User: The target is a TfoX/Sxy family protein from Haloarchaeobius, and the sequence used may be just one domain of it.
Target sequence: MTVTVVESVVGAWDGVEQRRLFGHPSFTVDERLFALVDEDRLALTTLTPPEREELASLVPVEPFITEGLTAAAWAVVSLTDLDAAEPYLRASYENARRK
The binder is a 94-residue minibinder, and this version of it is the first reference.
Starting binder sequence: QITIIIYFKAKGKYIPKPDDDVIMNVDGKEYYIVAIKRFKLSENTYADVTIGKSLSDDTFLAYVELDEKNEEIIERAKEIVEEYAKIVESELQQ

Predicted starting complex, target first:
Amino acid sequence: MTVTVVESVVGAWDGVEQRRLFGHPSFTVDERLFALVDEDRLALTTLTPPEREELASLVPVEPFITEGLTAAAWAVVSLTDLDAAEPYLRASYENARRK
Amino acid sequence: QITIIIYFKAKGKYIPKPDDDVIMNVDGKEYYIVAIKRFKLSENTYADVTIGKSLSDDTFLAYVELDEKNEEIIERAKEIVEEYAKIVESELQQ
């Protein structure tokens, strides 16, 4: 259900593939992870520190920390904030593509 | 849901982490991600195998999680994870 919302946003973007990484629905471009879904949360995995700080000025942002996986550099937002976070989801995708 | 894990040990070259600060916790031990490689299991089924290196010793794991019910495809996945683990182990010994 919640992964479907993210898929509806990124699914038409060039080169996006949905995968299951680390036990989570994940989205890659050019074999590089740019987004990961954990229940009702969305992790943006390639944001630079300035991008992460800018996003945090708009919505609550947390690191990704769970019992099975810790990724302190990822920017995690609630899917209820997807509209506000969408430019940063796009930035995460573009950052993954440049590499 | 099926989880396949193969543990192996290797001493040798330092392998840079591909995703900084991504740590898996498996059975109480922490592993950083060394590699992720995609394998085709069948016409419409893929597996993404993750290689992790223990933070505390020379142990590695090869990990995959599948949402699959077909026993032939599951068996193929087990073979692939075992084979890939052996390849990585061999490369680390060089």
The structures and the binding outcomes discussed here all come from computation, not from measurement. Take I23L first, on the binder's second strand. Does it do anything to binding at all?

Advisor: Yes, it is predicted to weaken it, by a plain margin. In the reference, the backbone of the binder's Ile23 hydrogen-bonds with the backbone of the target's Thr70, and Leu23 keeps that bond. The listed contact is therefore the same before and after, and it doesn't explain the loss. The two side chains are equally greasy and differ only in shape, so shape may matter here. The reference stays as it was.

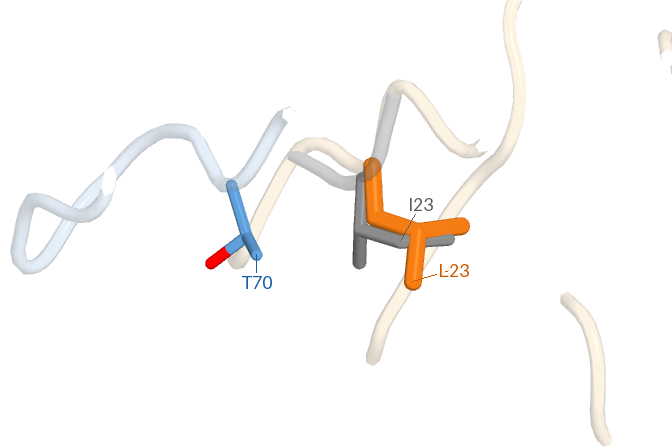
Close-up of I23L, with the old side chain in gray, the new one in orange and the target's Thr70 in blue. The close-ups each come from a single predicted structure, whose polar contacts are dashed; the text follows the consensus of the predictions, so the two can differ.

User: Next door, on the same strand, is V22L. Does it compromise binding relative to the reference?

Advisor: Yes, the prediction is that it compromises it badly. The binder's Val22 sits in a greasy patch of the target made by Phe22, Leu69, Ala71 and Trp74. With Leu22, the model no longer settles on a placement it can trust, so there are no new contacts to read. Leucine is just as nonpolar as valine but larger, so the likely problem is fit rather than polarity. Val22 stays in the reference.

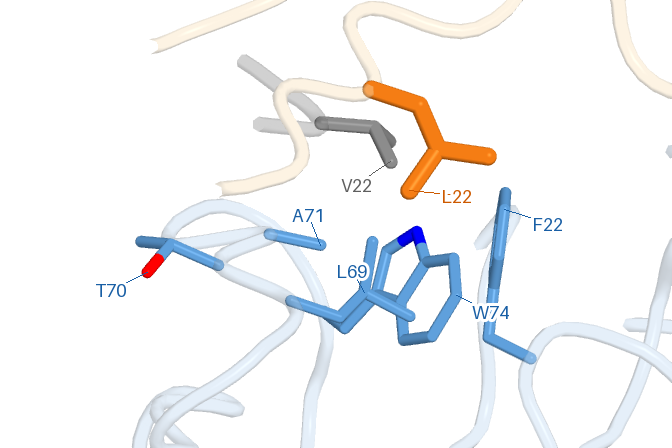
Close-up of V22L, with the target's Phe22, Leu69, Thr70, Ala71 and Trp74 drawn.

User: Now the loop just before that strand, with D21P. Where does this variant land relative to the reference?

Advisor: Above it, by a plain predicted margin. Neither side chain does much at the interface: Asp21 only brushes the target's Thr70, Ala71 and Ala72, and Pro21 only brushes Thr70 and Ala71. The contacts don't account for the gain. One possible reason is that proline stiffens the loop that leads into strand 2. The edit is carried forward, so the reference now has Pro21.

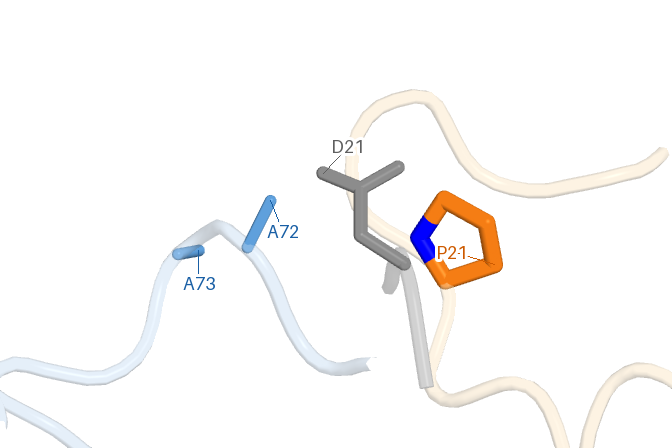
Close-up of D21P, with the target's Ala72 and Ala73 drawn.

User: Back on strand 2, consider V26I. Is it likely to be harmful to binding?

Advisor: No, it is likely neutral, with a predicted result about level with the reference. Val26 has no lasting contact with the target in this reference, and Ile26 doesn't find one either. The edit adds a little greasy bulk at a place where the target isn't within steady reach, which fits the lack of effect. The reference keeps Val26.

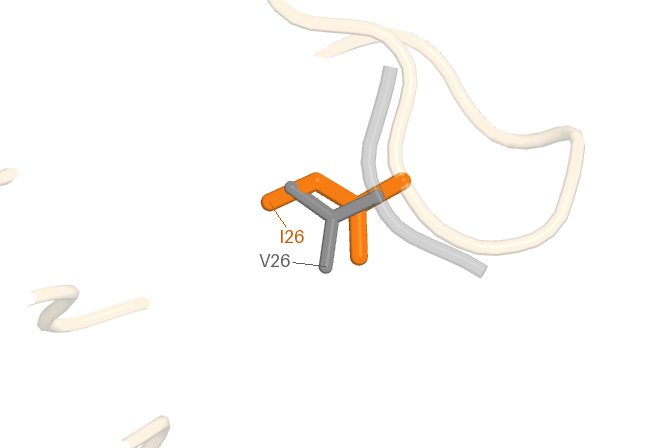
Close-up of V26I, where no target residue is close enough to be drawn.

User: Strand 5 next, with E65L, which swaps a charged side chain for a greasy one. Is this variant worth pursuing for binding?

Advisor: Not for binding; it's predicted to be about unchanged. The side chain of the binder's Glu65 hydrogen-bonds to the backbone of the target's Gly23. Leu65 can't make that bond and has only a light contact with Gly23. Losing a hydrogen bond might be expected to cost something, but here the prediction shows no clear penalty. Perhaps the bond is worth little overall, or the leucine makes up for it in a way the contacts don't show. Glu65 stays.

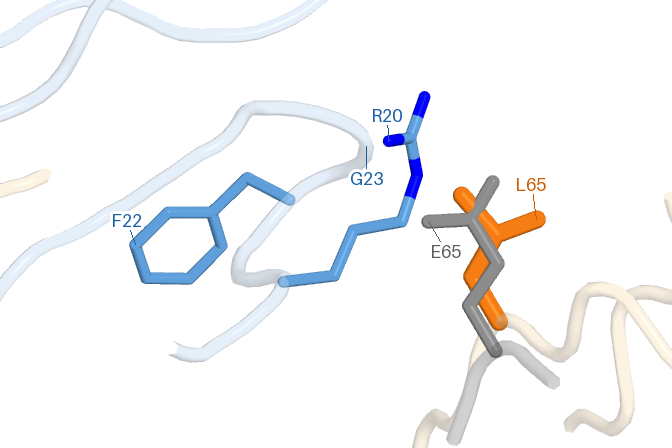
Close-up of E65L, with the target's Arg20, Phe22 and Gly23 drawn.

User: Return to position 22 and try a long, flexible side chain, V22M. Does it do anything to binding at all?

Advisor: Yes, it is predicted to weaken it by a large margin. In the current reference, Val22 rests against the target's Leu69, Ala71 and Trp74. Met22 still reaches Ala71 and Trp74 but gives up Leu69. Methionine is nonpolar too, so greasiness alone doesn't satisfy this spot. As with leucine, the longer side chain probably fits less well than the compact valine. The reference is unchanged.

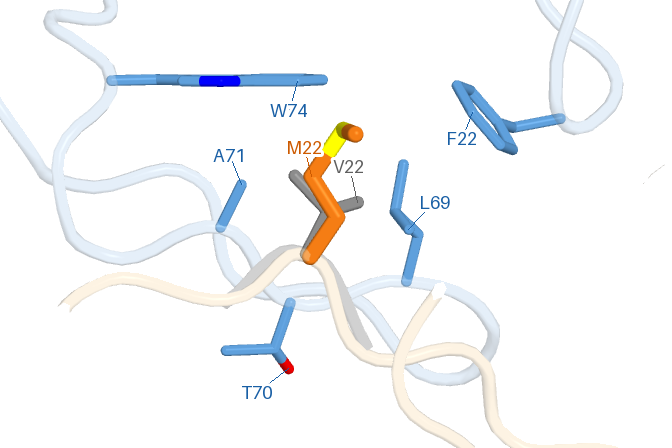
Close-up of V22M, with the target's Phe22, Leu69, Thr70, Ala71 and Trp74 drawn.

User: And I23N, which puts a polar side chain at position 23? Does it compromise binding relative to the reference?

Advisor: Yes, and heavily, according to the prediction. Ile23 pairs backbone to backbone with the target's Thr70. With Asn23 the model finds no placement it can rely on, so that pairing can't be counted on. Any residue but proline could in principle offer the same backbone, so the side chain probably matters as well. Leucine cost less here than asparagine does, which suggests that position 23 prefers a greasy residue. Ile23 stays.

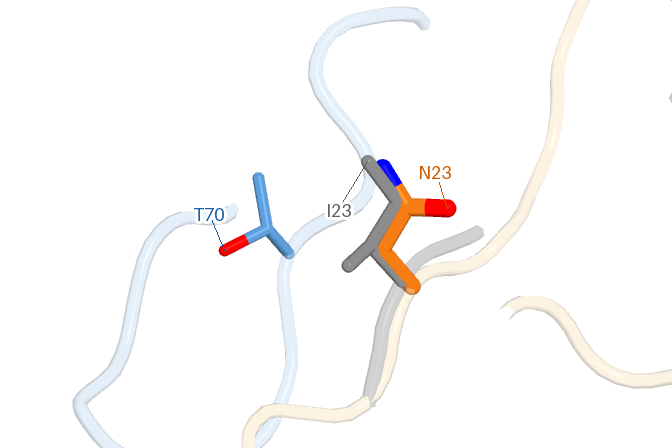
Close-up of I23N, with the target's Thr70 drawn.

User: The reference has Pro21 in the loop. Where does the P21G variant land relative to it?

Advisor: Below it, by a plain predicted margin. Gly21 brushes the target's Thr70 and Ala71 just as lightly as Pro21 does, and the binder's Met24 even picks up a contact with Leu69. The contacts therefore don't explain the drop. Glycine is the most flexible residue and proline the most rigid, so the result fits the idea that a stiff loop helps. That remains an inference. Pro21 is kept.

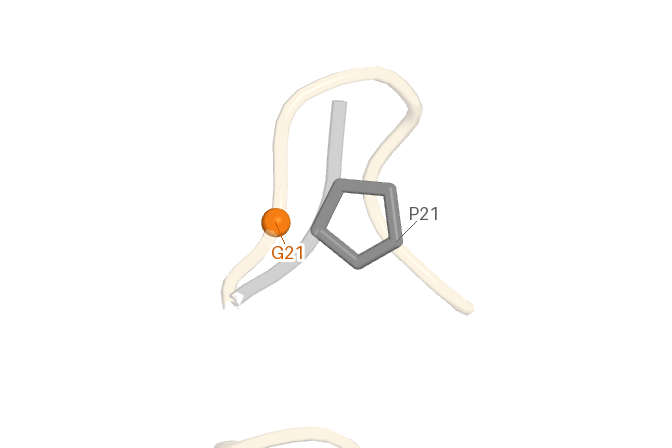
Close-up of P21G, where no target residue is close enough to be drawn.

User: Position 22 has been tried with larger side chains. What about a smaller one, V22A? Is it likely to be harmful to binding?

Advisor: Yes, likely very harmful. Val22 leans on the target's Leu69, Ala71 and Trp74, while Ala22 holds no lasting contact with any of them. The binder also shifts in the model, and its Ile36 loses its contact with the target's Phe22. Alanine is probably too small to fill the space that valine fills. Val22 remains in the reference.

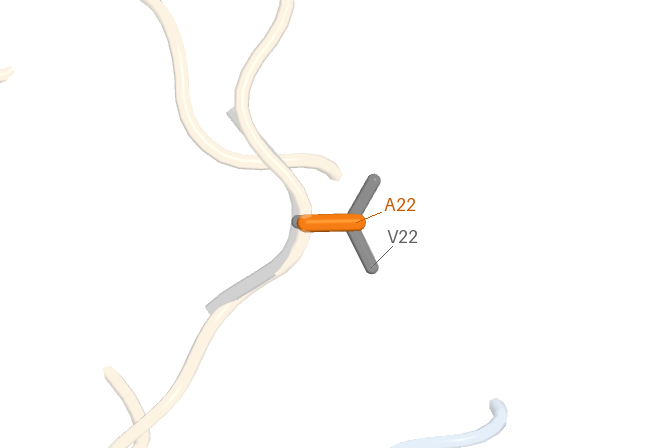
Close-up of V22A, with the old binder laid onto the new pose and no target residue close enough to be drawn.

User: On strand 3, I33K trades a greasy side chain for a positively charged one. Is this variant worth pursuing for binding?

Advisor: No, it is predicted to bind far worse. Ile33 sits against the target's Phe22, a greasy aromatic residue. With Lys33, the model gives no placement firm enough to read contacts from. A likely reason is that a charged side chain is a poor partner for Phe22. The reference keeps Ile33.

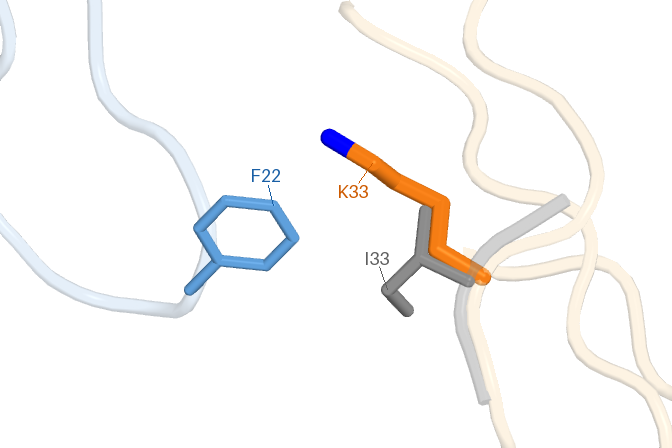
Close-up of I33K, laid onto the earlier design's pose, with the target's Phe22 drawn.

User: Now N25F, on strand 2, which replaces a small polar side chain with a large aromatic one. Does it do anything to binding at all?

Advisor: Yes, it is predicted to strengthen it by a large margin. Position 25 itself looks much the same: Asn25 and Phe25 both pair backbone to backbone with the target's Gly68 and rest against it.

The changes lie elsewhere. The binder's Val26 now meets the target's Phe22, and Ile36 moves from Phe22 to Arg19 and Leu33. In exchange, Ile33 loses Phe22, and Arg38 loses its salt bridge with Glu17. Phenylalanine's large nonpolar surface may favor this new arrangement, though the contacts don't prove it. The edit is carried forward, and the reference now has Pro21 and Phe25.

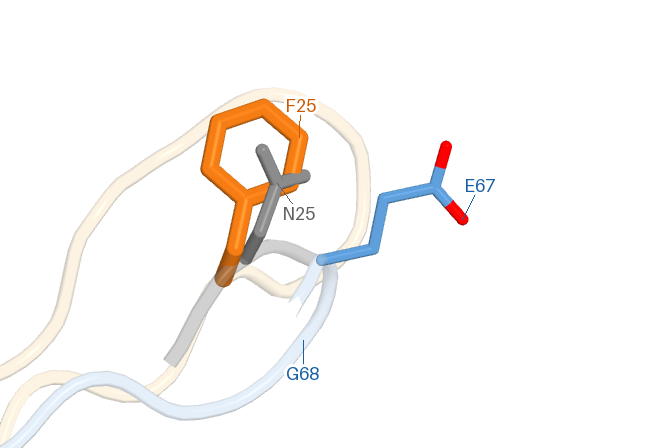
Close-up of N25F, with the target's Glu67 and Gly68 drawn.

User: With that reference, consider A35T on strand 3. Does it compromise binding?

Advisor: Yes, severely, by the prediction. Neither Ala35 nor Thr35 has a lasting contact with the target, so the effect must be indirect. Val26 loses the target's Phe22, while Ile36 leaves Arg19 and Leu33 and goes back to Phe22, as does Ile33. Arg38 also ends up near Arg19, and two positive charges repel. Threonine is larger and more polar than alanine, which may disturb how the strand sits. Ala35 stays.

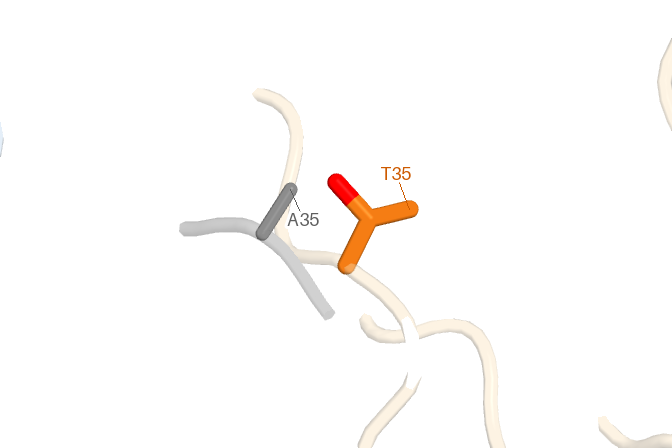
Close-up of A35T, where no target residue is close enough to be drawn.

User: In the loop before strand 2, where does the D20A variant land relative to the reference?

Advisor: Far below it, by prediction. Asp20 rests against the target's Ala73, and the smaller Ala20 only grazes it. The same wider rearrangement appears as with A35T: Val26 loses Phe22, Ile36 swaps Arg19 and Leu33 for Phe22, Ile33 returns to Phe22, and Arg38 comes close to Arg19. Losing aspartate's size and charge probably matters, but this edit can't separate the two. Asp20 is kept.

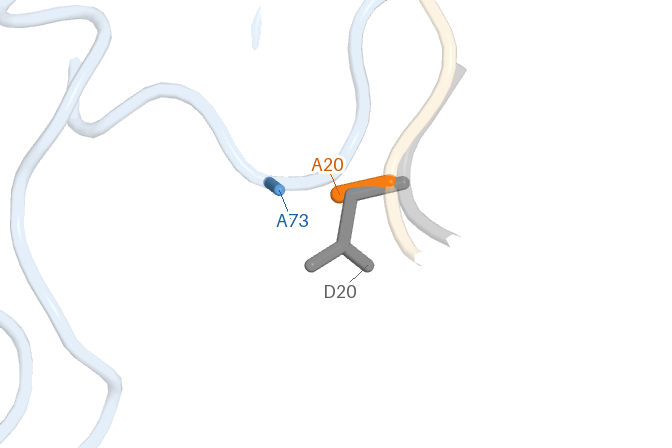
Close-up of D20A, with the target's Ala73 drawn.

User: Position 25 now holds phenylalanine. Is F25S, a return to something small and polar, likely to be harmful to binding?

Advisor: Yes, likely very harmful. Ser25 keeps both the backbone pairing with the target's Gly68 and the contact against it, so those two features aren't enough by themselves. The rest of the interface goes back to the older pattern: Ile33 and Ile36 on Phe22, and Arg38 in a salt bridge with Glu17. Regaining that salt bridge doesn't rescue the variant. Like asparagine, serine lacks phenylalanine's large nonpolar surface, which is probably what counts. Phe25 stays.

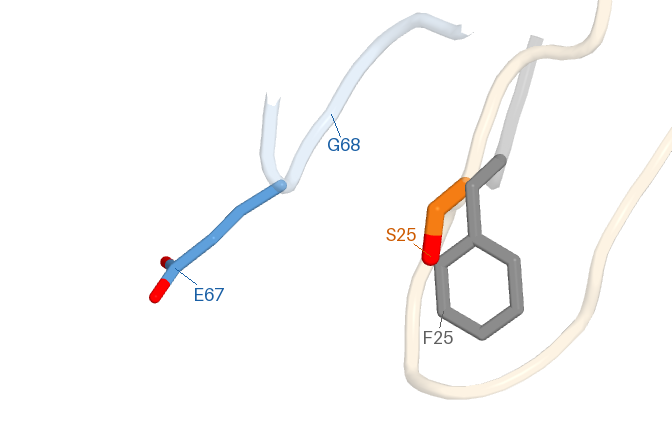
Close-up of F25S, with the target's Glu67 and Gly68 drawn.

User: At the very start of the chain, is the Q1M variant worth pursuing for binding?

Advisor: Not for binding; the prediction puts it about level with the reference. Gln1 has only a slight contact with the target's Arg20, whereas Met1 rests firmly against it. The binder's Glu65 also gains a contact with Leu21. The extra contacts bring no clear benefit, perhaps because a chain end is often mobile. Gln1 remains.

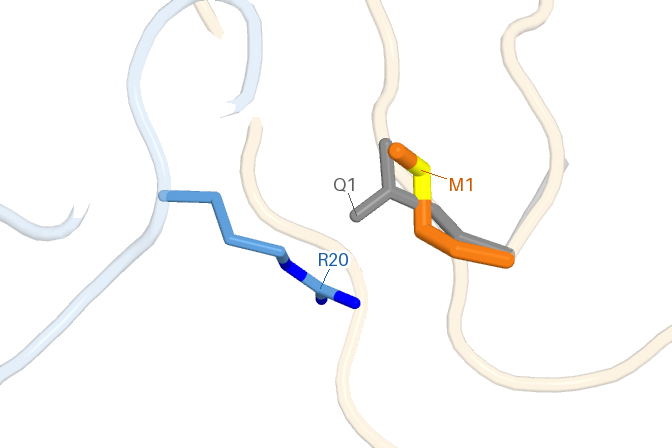
Close-up of Q1M, with the target's Arg20 drawn.

User: On strand 5, take Y63P. Does it do anything to binding at all?

Advisor: Yes, it is predicted to weaken it by a large margin. Tyr63 sits against the target's Phe22, one aromatic residue beside another, and Pro63 has no lasting contact with the target. Proline also tends to disrupt strands, so the damage may come from the lost contact, a disturbed strand or both. The reference keeps Tyr63.

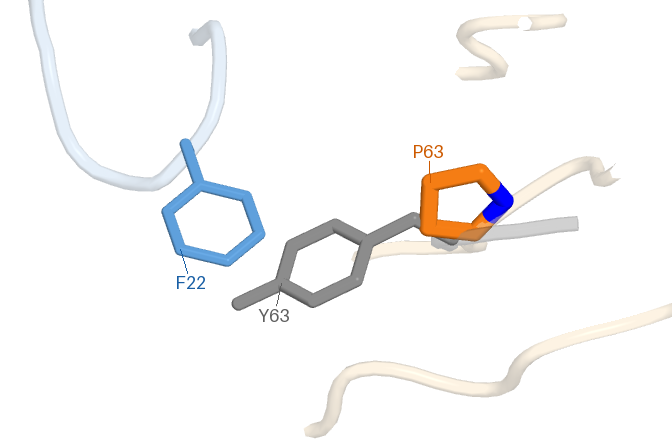
Close-up of Y63P, with the target's Phe22 drawn.

User: And M24L, back on strand 2? Does it compromise binding relative to the reference?

Advisor: No, it is predicted to match it. Met24 and Leu24 both rest against the target's Phe22. Two contacts disappear elsewhere, Val22 with Leu69 and Ile36 with Leu33, yet the predicted outcome hardly moves. Both side chains are nonpolar and of similar size, which may be why either one serves. The reference keeps Met24.

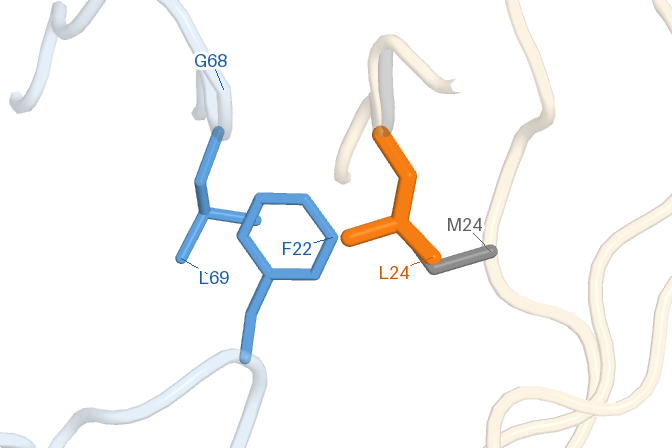
Close-up of M24L, with the target's Phe22, Gly68 and Leu69 drawn.

User: So which design is the overall best?

Advisor: It is the reference that carries D21P + N25F, and it is predicted to bind far better than the starting design.
Final binder sequence: QITIIIYFKAKGKYIPKPDDPVIMFVDGKEYYIVAIKRFKLSENTYADVTIGKSLSDDTFLAYVELDEKNEEIIERAKEIVEEYAKIVESELQQ

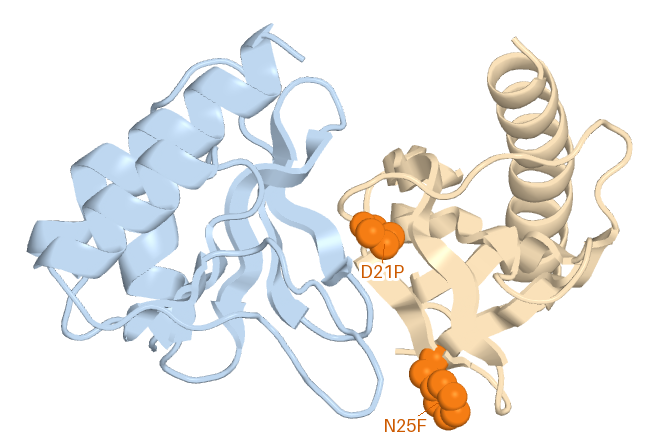
The whole final complex, with the target in pale blue, the binder in pale orange and the side chains that differ from the start as orange spheres.

User: What does this target want from a binder?

Advisor: The predictions favor a greasy, well-fitted strand 2. Val22 should stay valine: leucine and methionine are larger, alanine is smaller, and all three are predicted to be far worse against Leu69, Ala71 and Trp74. Position 23 pairs with Thr70 through its backbone and favors isoleucine, with leucine worse and asparagine much worse. Position 24 needs a nonpolar side chain against Phe22, and methionine or leucine will do. Position 25 favors a large aromatic one beside Gly68, since asparagine and serine both fall far behind phenylalanine.

The target's Phe22 is a central anchor. Tyr63 and Val26 meet it in the final design, and a lysine at position 33 was heavily penalized while Ile33 was in contact with it. V26I was neutral, but it was tried before Val26 gained that contact, so it says little about the final design.

In the loop, keep Asp20 against Ala73 and proline at position 21, where aspartate and glycine both do worse. On strand 3, keep Ala35 small even though it doesn't meet the target.

The polar rim is less certain. In the final model, Lys37 forms a salt bridge with Glu31, the side chains of Arg38 and Asp48 hydrogen-bond to the backbones of Gln18 and Arg20, and Thr50 bonds with Arg19. None of these four was varied, so their worth is unknown. Glu65 bonds to the backbones of Phe22 and Gly23, but leucine matched it in an earlier reference. Position 1 also seems tolerant.

What to avoid, then, is polar or charged side chains in the greasy center, a change of size at Val22, and proline in strand 5 at position 63. It is also unwise to judge an edit by its own contacts alone, because some of the largest predicted effects come with shifts elsewhere in the interface.